# A minibinder against a dodecin domain-containing protein

The starting design was a 73-residue minibinder that lay against its target, a dodecin domain-containing protein, with two strands, a loop and a helix.

Target sequence: MSTHQIFKSIDLVGVSTEGFEDAVRKAVARAARTMRHLRWFEVLEQRGYLGDDAATVREYQVRVRLWFALEDAQDVSA

Starting binder: SLREVLELLREIVRVAKERGVPVDVWVEREGIYLIVPDEDGGRDVLFIPRDLDEEQAEAVMAMLRDILRELRS

Here is the predicted structure of the unmutated complex.
């Protein structure tokens, strides 16, 4: 049996008034509060809400798939 | 498990209503969006898919418990 690392993912939506990059940072920061071994992310969707005047972007939203490594119990014992 | 995740969601909604905190739950075919306020006056959104394995459910539950702790603080 191979002992290579296994990766799993969860999806989050980042929300920002500043831009998509900041929305990604917020999503990652939220996950990092409770998750270990975050490795990479994918941007799945980008959306925005417009203001009343339609010339203003009120909110940027990004759906992010965050990939993390599962901890190896063998590594812990070693 | 999905059942434990849903129980935490119900508790979050209950506590949010008690505290007057604006929390939204949006249910779609692929899963559930939980929308909660953050410290900066913005919002955090967690997506909870219908198909979670045990490790994914544990990660989601940890985030939900963290949200619940914030609502109670």
């Amino acid at each position: 049996m191979s002992t290579h690392q296994i990766f799993k993912s969860i999806d989050l939506v980042g929300v920002s008034t500043e831009g998509f990059e900041d929305a990604v940072r917020k999503a990652v920061a939220r996950a990092a509060r409770t998750m270990r071994h975050l490795r990479w992310f994918e941007v799945l969707e980008q959306r925005g809400y417009l203001g009343d005047d339609a010339a203003t972007v009120r909110e940027y939203q990004v759906r992010v798939r965050l990939w993390f490594a599962l901890e190896d119990a063998q590594d812990v014992s070693a | 498990s999905l059942r434990e995740v849903l129980e935490l969601l119900r508790e979050i909604v209950r506590v949010a209503k008690e505290r007057g905190v604006p929390v939204d739950v949006w249910v779609e075919r692929e899963g559930i969006y939980l929308i909660v306020p953050d410290e900066d006056g913005g919002r955090d959104v967690l997506f909870i898919p219908r198909d979670l394995d045990e490790e994914q459910a544990e990660a989601v539950m940890a985030m939900l418990r963290d949200i619940l702790r914030e609502l109670r603080s």

The binder's third strand ran alongside a target strand, its Val45 pairing backbone to backbone with target Val13. Its second helix covered target Ile10, Leu12, Ala31 and Met35, and its acidic side chains met target Lys8, Arg30 and Arg33.

All structures and changes in binding were computed, not measured. Each step edited the incumbent, the best binder up to that point.

## The strands and the second helix

Step 1 made Y33I/A62S, and interaction with the target was predicted to be disfavoured. Binder Tyr33, on the second strand, had rested on target Val13 and hydrogen-bonded to target Arg63, while binder Ala62 in the helix had grazed target Thr34. Isoleucine offered neither ring nor hydroxyl, but the variant could not be placed reliably, and either edit could have been responsible.

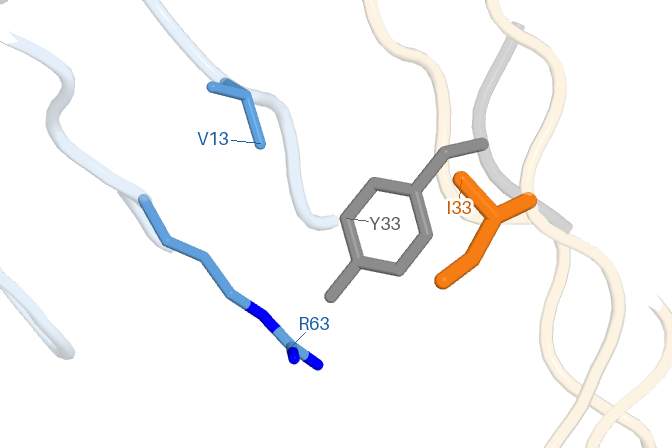
Y33I beside target Val13 and Arg63, with the old side chain in gray, the new one in orange and target residues in blue. Dashes in these pictures mark polar contacts in a single prediction; a bond that most other predictions lack is treated as absent in the text.

Step 2 carried D44V/D66I; the binder was expected to bind less readily. Its Asp44, on the third strand, had formed a salt bridge with target Arg30, and its helical Asp66 another with target Arg33. No dependable pose emerged, plausibly because hydrocarbon side chains could not pair with these arginines.

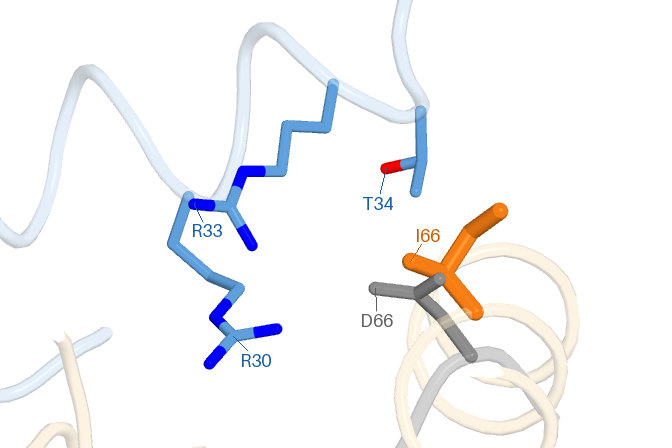
D66I with target Arg30, Arg33 and Thr34.

Following A62V/D66F in step 3, modelled binding was weaker. Both edits enlarged binder side chains next to target Thr34, and phenylalanine also removed the charge facing target Arg33. Crowding and a lost salt bridge were both possible causes, though the new arrangement was uncertain.

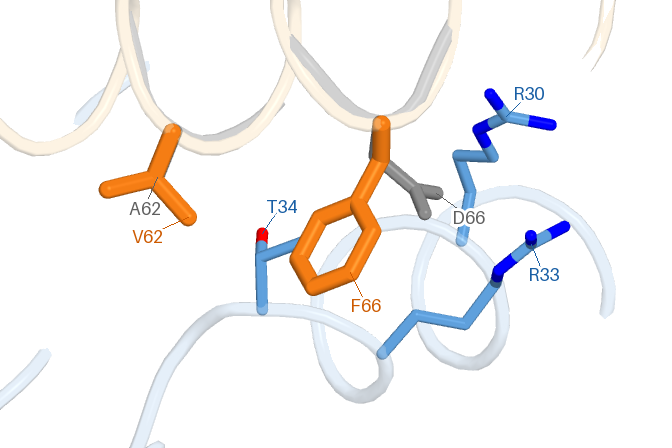
A62V/D66F laid onto the earlier design's pose, near target Arg30, Arg33 and Thr34.

With R43F in step 4, the predicted complex seemed more loosely bound. Binder Arg43, on the third strand, had made a salt bridge with target Glu59. A phenyl ring had nothing polar to offer that carboxylate, which may be why this lone edit left no convincing pose.

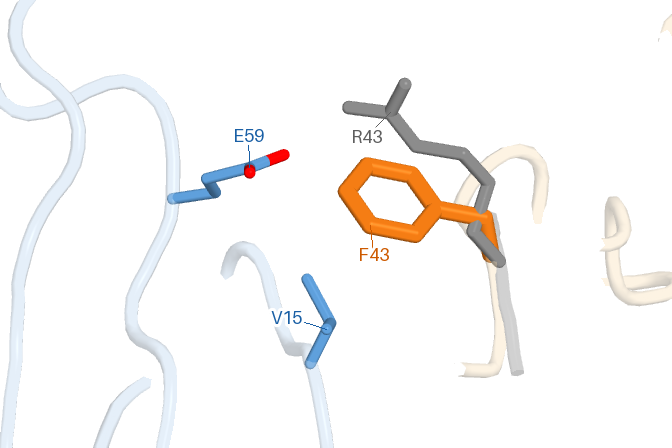
R43F near target Val15 and Glu59.

For F47H/E70N in step 5, the prediction was impaired binding. Binder Phe47, on the third strand, had lain against target Asp11 and Arg63, and binder Glu70 in the helix had bridged target Arg30 and Arg33. The variant had a smaller, more polar ring and one acid fewer; its placement was unclear, and the two effects could not be separated.

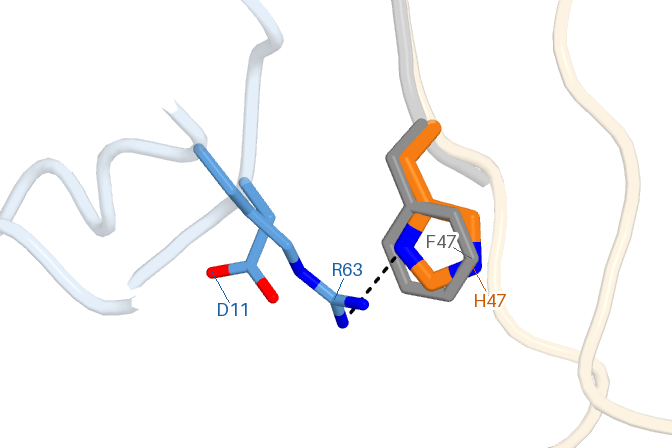
F47H beside target Asp11 and Arg63.

Under R43Y/L46V in step 6, the computed interaction was about unaffected, so the incumbent stayed. Binder Tyr43 only brushed target Val15 and Glu59, with no salt bridge. Further along the strand, binder Val46 scarcely reached target Leu12, where leucine had packed, and binder Met63 lost its packing against target Ala31. These thinner contacts did not explain why the pair was tolerated.

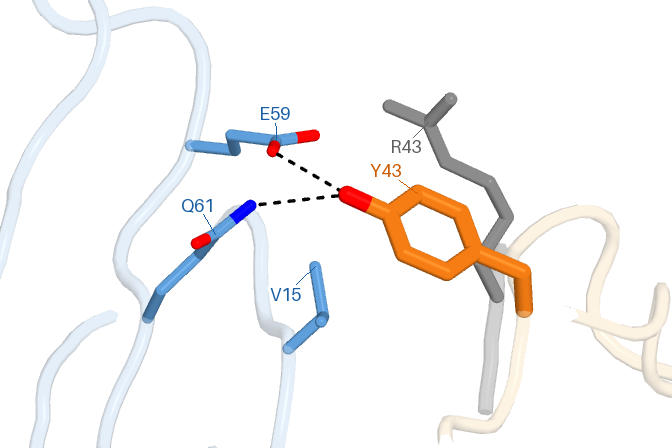
R43Y with target Val15, Glu59 and Gln61.

Step 7 introduced Y33L/D66P; the binder was predicted to engage less readily. It gave up the groups that had hydrogen-bonded to target Arg63 and paired with target Arg33, and no reliable pose remained. Proline, lacking a backbone amide hydrogen, may also have disturbed the helix.

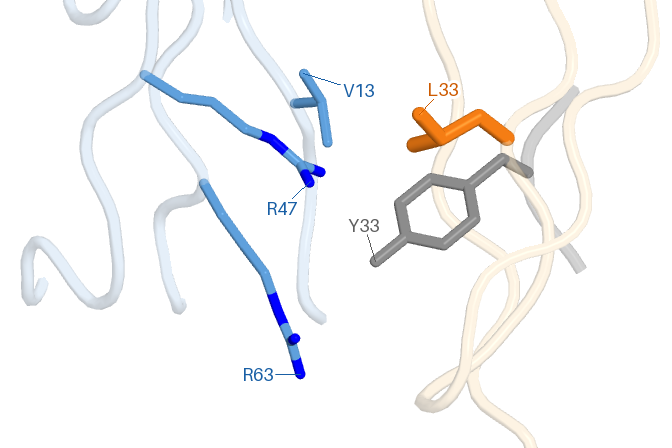
Y33L among target Val13, Arg47 and Arg63.

Following D66Y in step 8, the binder was expected to bind more weakly. This time binder Asp66 was replaced alone, and that sufficed to leave the pose in doubt. The inference was that a small acid suited the space by target Arg33 and Thr34 better than a large neutral ring.

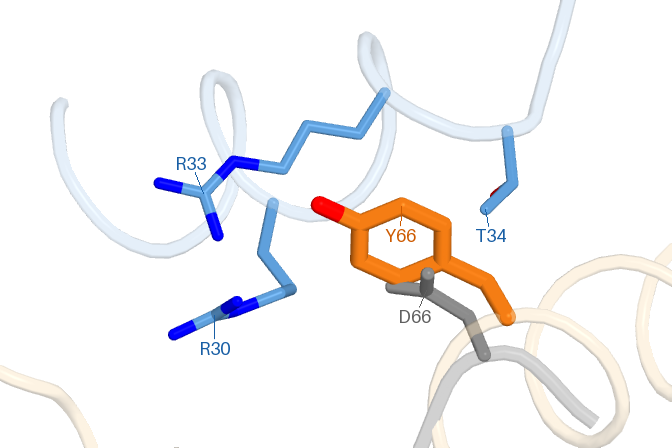
D66Y beside target Arg30, Arg33 and Thr34.

## The loop and its flanking strand and helix

With D53Q in step 9, the modelled complex seemed looser. Binder Asp53, in the loop, had packed against target Lys8 and formed a salt bridge with it. Glutamine kept polarity but dropped the charge, and the variant had no trustworthy placement, suggesting that the ion pair helped locate the loop.

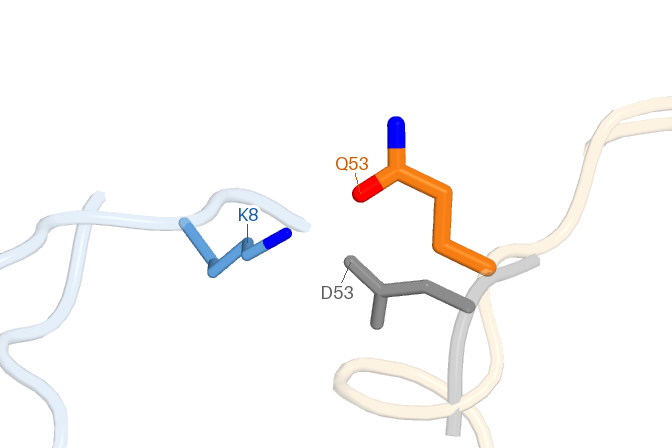
D53Q laid onto the earlier design's pose, beside target Lys8.

For F47Y/V60I in step 10, the prediction was improved binding, and the variant became the incumbent. Binder Tyr47 lay on target Asp11 and Arg63 as phenylalanine had, and binder Ile60 in the helix, like valine, only skimmed target Ile10. A hydroxyl may have suited the charged neighbours, or an extra carbon the nonpolar one, but the contacts singled out neither edit.

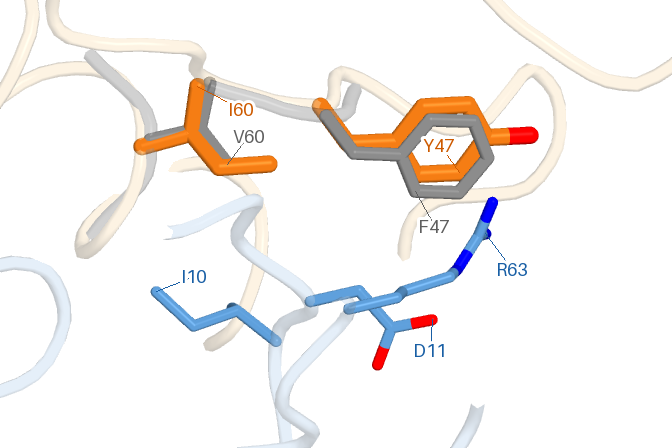
F47Y/V60I with target Ile10, Asp11 and Arg63.

Under M63I in step 11, the predicted interaction was essentially unchanged, and the edit was not kept. In the incumbent's helix, Met63 packed against target Leu12; isoleucine leaned on target Arg30 instead. Binder Tyr47 gained a backbone hydrogen bond with target Asp11 and binder Ile60 settled onto target Ile10, but binder Arg69 came near the like-charged target Arg33. Gains and costs may have cancelled.

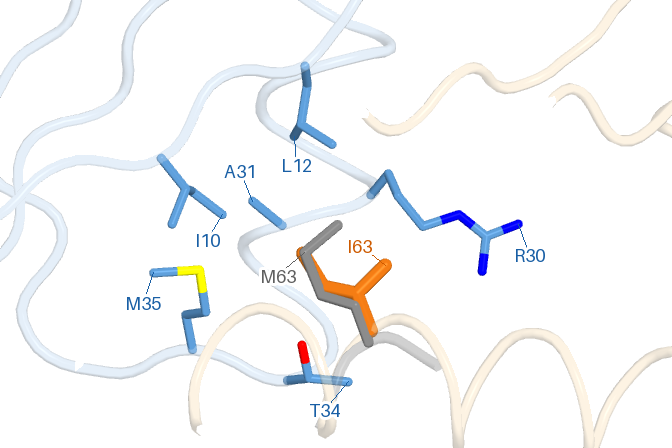
M63I among target Ile10, Leu12, Arg30, Ala31, Thr34 and Met35.

Step 12 carried D53W; the binder was expected to bind far less readily. A bulky neutral indole replaced the loop's acidic partner for target Lys8, and no credible pose was found. As with glutamine, lost charge was a likely cause, perhaps compounded here by size.

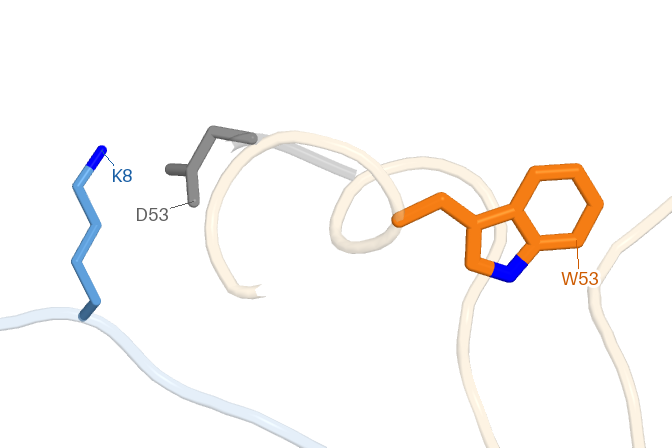
D53W laid onto the earlier design's pose, next to target Lys8.

Following R43K/M63I in step 13, computed binding was stronger, and both edits were carried forward. Binder Lys43 retained arginine's packing on target Val15 and salt bridge with target Glu59. Binder Ile63 traded packing on target Leu12 for light touches across that patch, while binder Tyr47 and Ile60 gained the same contacts as in step 11. Since M63I alone had been neutral, lysine appeared to make the difference, at least alongside Ile63, although its own contacts did not show why.

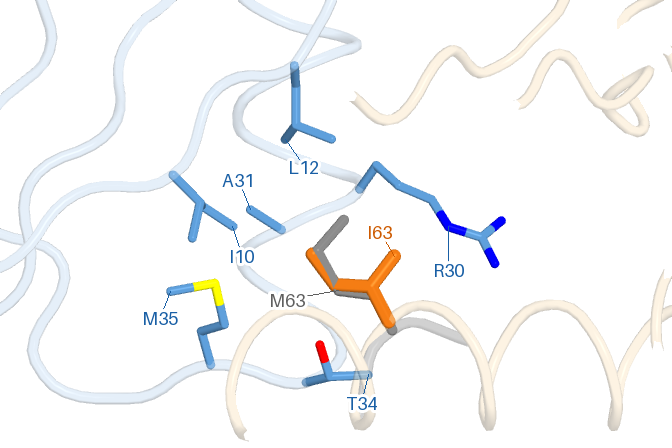
M63I with target Ile10, Leu12, Arg30, Ala31, Thr34 and Met35.

## Packing surfaces and their charged borders

With A62G in step 14, the predicted complex seemed more tightly bound, and glycine joined the incumbent. Binder Gly62 made only glancing contact with target Thr34, just as alanine had, so the contacts left the gain unexplained. Glycine usually costs helix stability; here, losing the methyl group may have let the helix sit more comfortably.

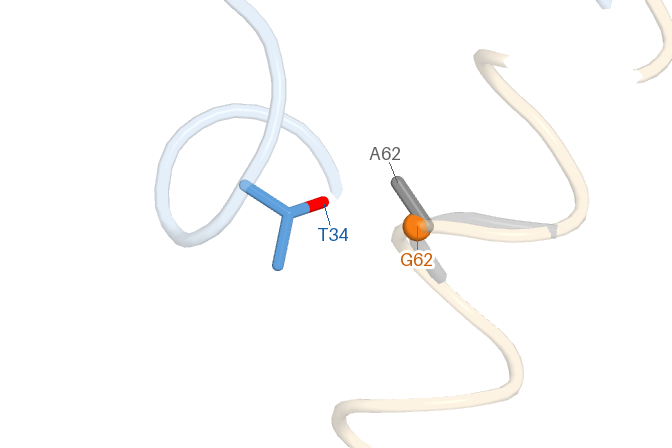
A62G beside target Thr34.

For Y33F/L46I in step 15, the model gave improved binding, and both edits were kept. Binder Phe33 stayed on target Val13 without the hydrogen bond to target Arg63, so that bond appeared dispensable. Binder Ile46 preserved the packing against target Leu12, and its beta-branched shape generally suits strands. Neither edit could be credited alone.

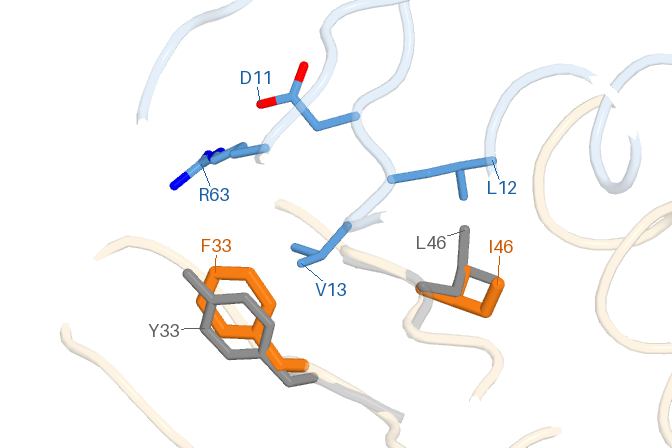
Y33F/L46I with target Asp11, Leu12, Val13 and Arg63.

Under F33Y/E55M in step 16, interaction was predicted to be disfavoured. Binder Tyr33 recovered its hydrogen bond to target Arg63. In the helix, binder Met55 still lay against target Leu70 but lacked the salt bridge that glutamate had by then formed with target Lys8. The cost could have come from that loss, the restored hydroxyl or both.

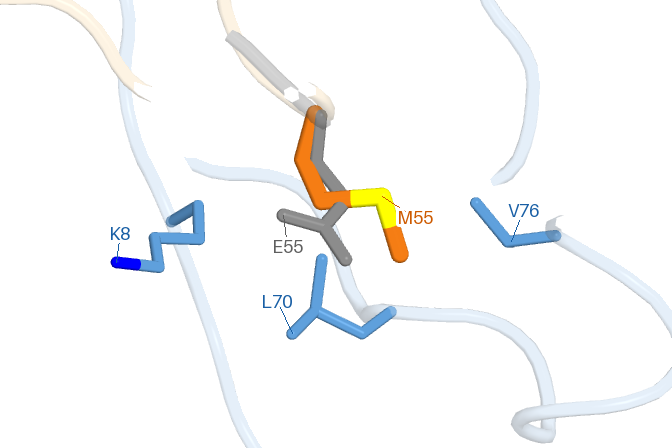
E55M near target Lys8, Leu70 and Val76.

Step 17 made I63L; the binder was expected to bind less readily. Its Ile63 had come to rest against target Arg30 and Ala31, whereas leucine merely grazed these and target Ile10, Leu12 and Thr34. Because the two side chains are isomers, the result pointed to shape rather than size.

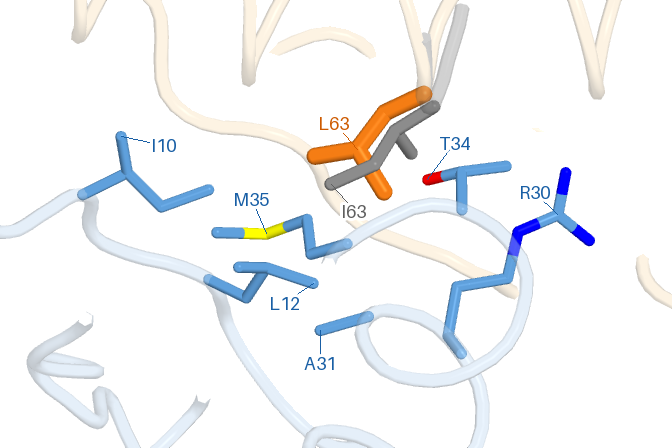
I63L among target Ile10, Leu12, Arg30, Ala31, Thr34 and Met35.

Following D44S/D66E in step 18, modelled binding was weaker. Binder Ser44 reduced a salt bridge with target Arg30 to a hydrogen bond. Binder Glu66 packed against target Arg33 and Thr34 and still bridged the former, but no longer reached target Arg30 as the incumbent's aspartate did. Binder Asp38 picked up a salt bridge to that arginine, apparently without making up the difference.

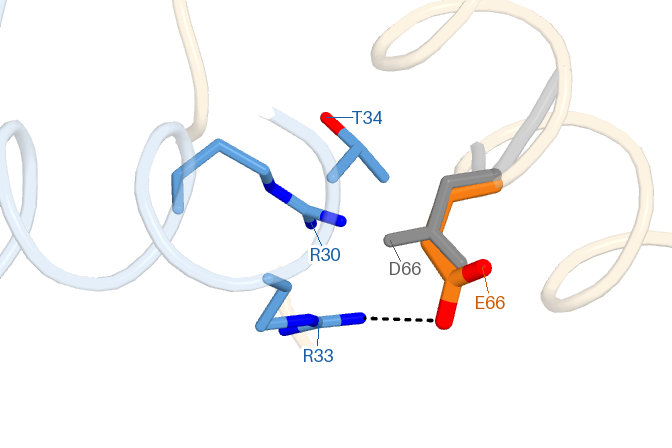
D66E beside target Arg30, Arg33 and Thr34.

With D53L/G62D in step 19, the predicted complex seemed far more loosely bound. Leucine removed the loop's charge opposite target Lys8, while aspartate added bulk and charge beside target Thr34. The variant could not be positioned with confidence, and earlier steps made both edits plausible contributors.

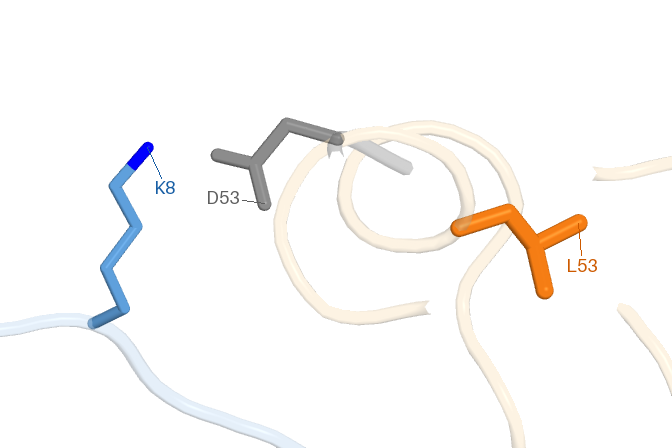
D53L laid onto the earlier design's pose, near target Lys8.

## The whole interface

The best design was the incumbent from step 15, carrying Y33F/R43K/L46I/F47Y/V60I/A62G/M63I. It was predicted to bind far better than the starting design, and its interface was modelled with confidence.

Final binder: SLREVLELLREIVRVAKERGVPVDVWVEREGIFLIVPDEDGGKDVIYIPRDLDEEQAEAIMGILRDILRELRS

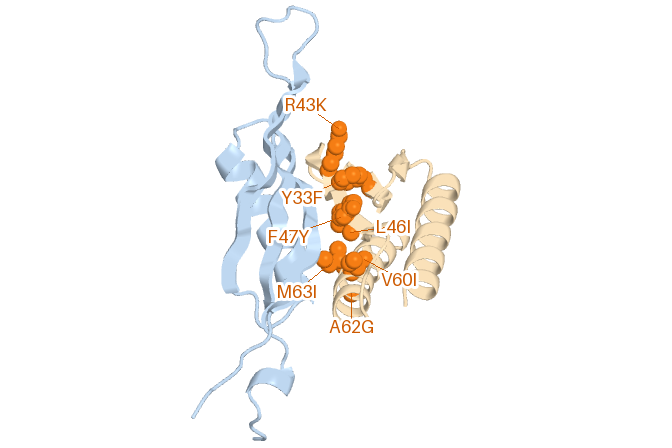
The whole final complex, with the target in pale blue, the binder in pale orange and side chains that differ from the start as orange spheres.

The predictions favoured a binder strand paired with the target's, through backbone hydrogen bonds from binder Val45 and Tyr47 to target Val13 and Asp11. The best combination placed aromatic rings at binder positions 33 and 47, isoleucine at 46 against target Leu12, and lysine at 43 opposite target Glu59. Along the binder's helix, it used nonpolar Ala59 and Ile60 over target Ile10, Gln56 to reach the backbone of target Ser9, glycine at 62, and isoleucine at 63 against target Arg30 and Ala31.

Around that packing, the predictions favoured acids: binder Asp53 and Glu55 for target Lys8, and binder Asp44, Asp66 and Glu70 for the target's Arg30 and Arg33 patch. Every variant that removed one of these charges fared worse, although only positions 53 and 66 were tested alone. The changes to avoid were therefore neutral replacements for those acids, especially bulky ones at binder position 53, along with phenylalanine at 43, leucine at 63 and probably added bulk at 62.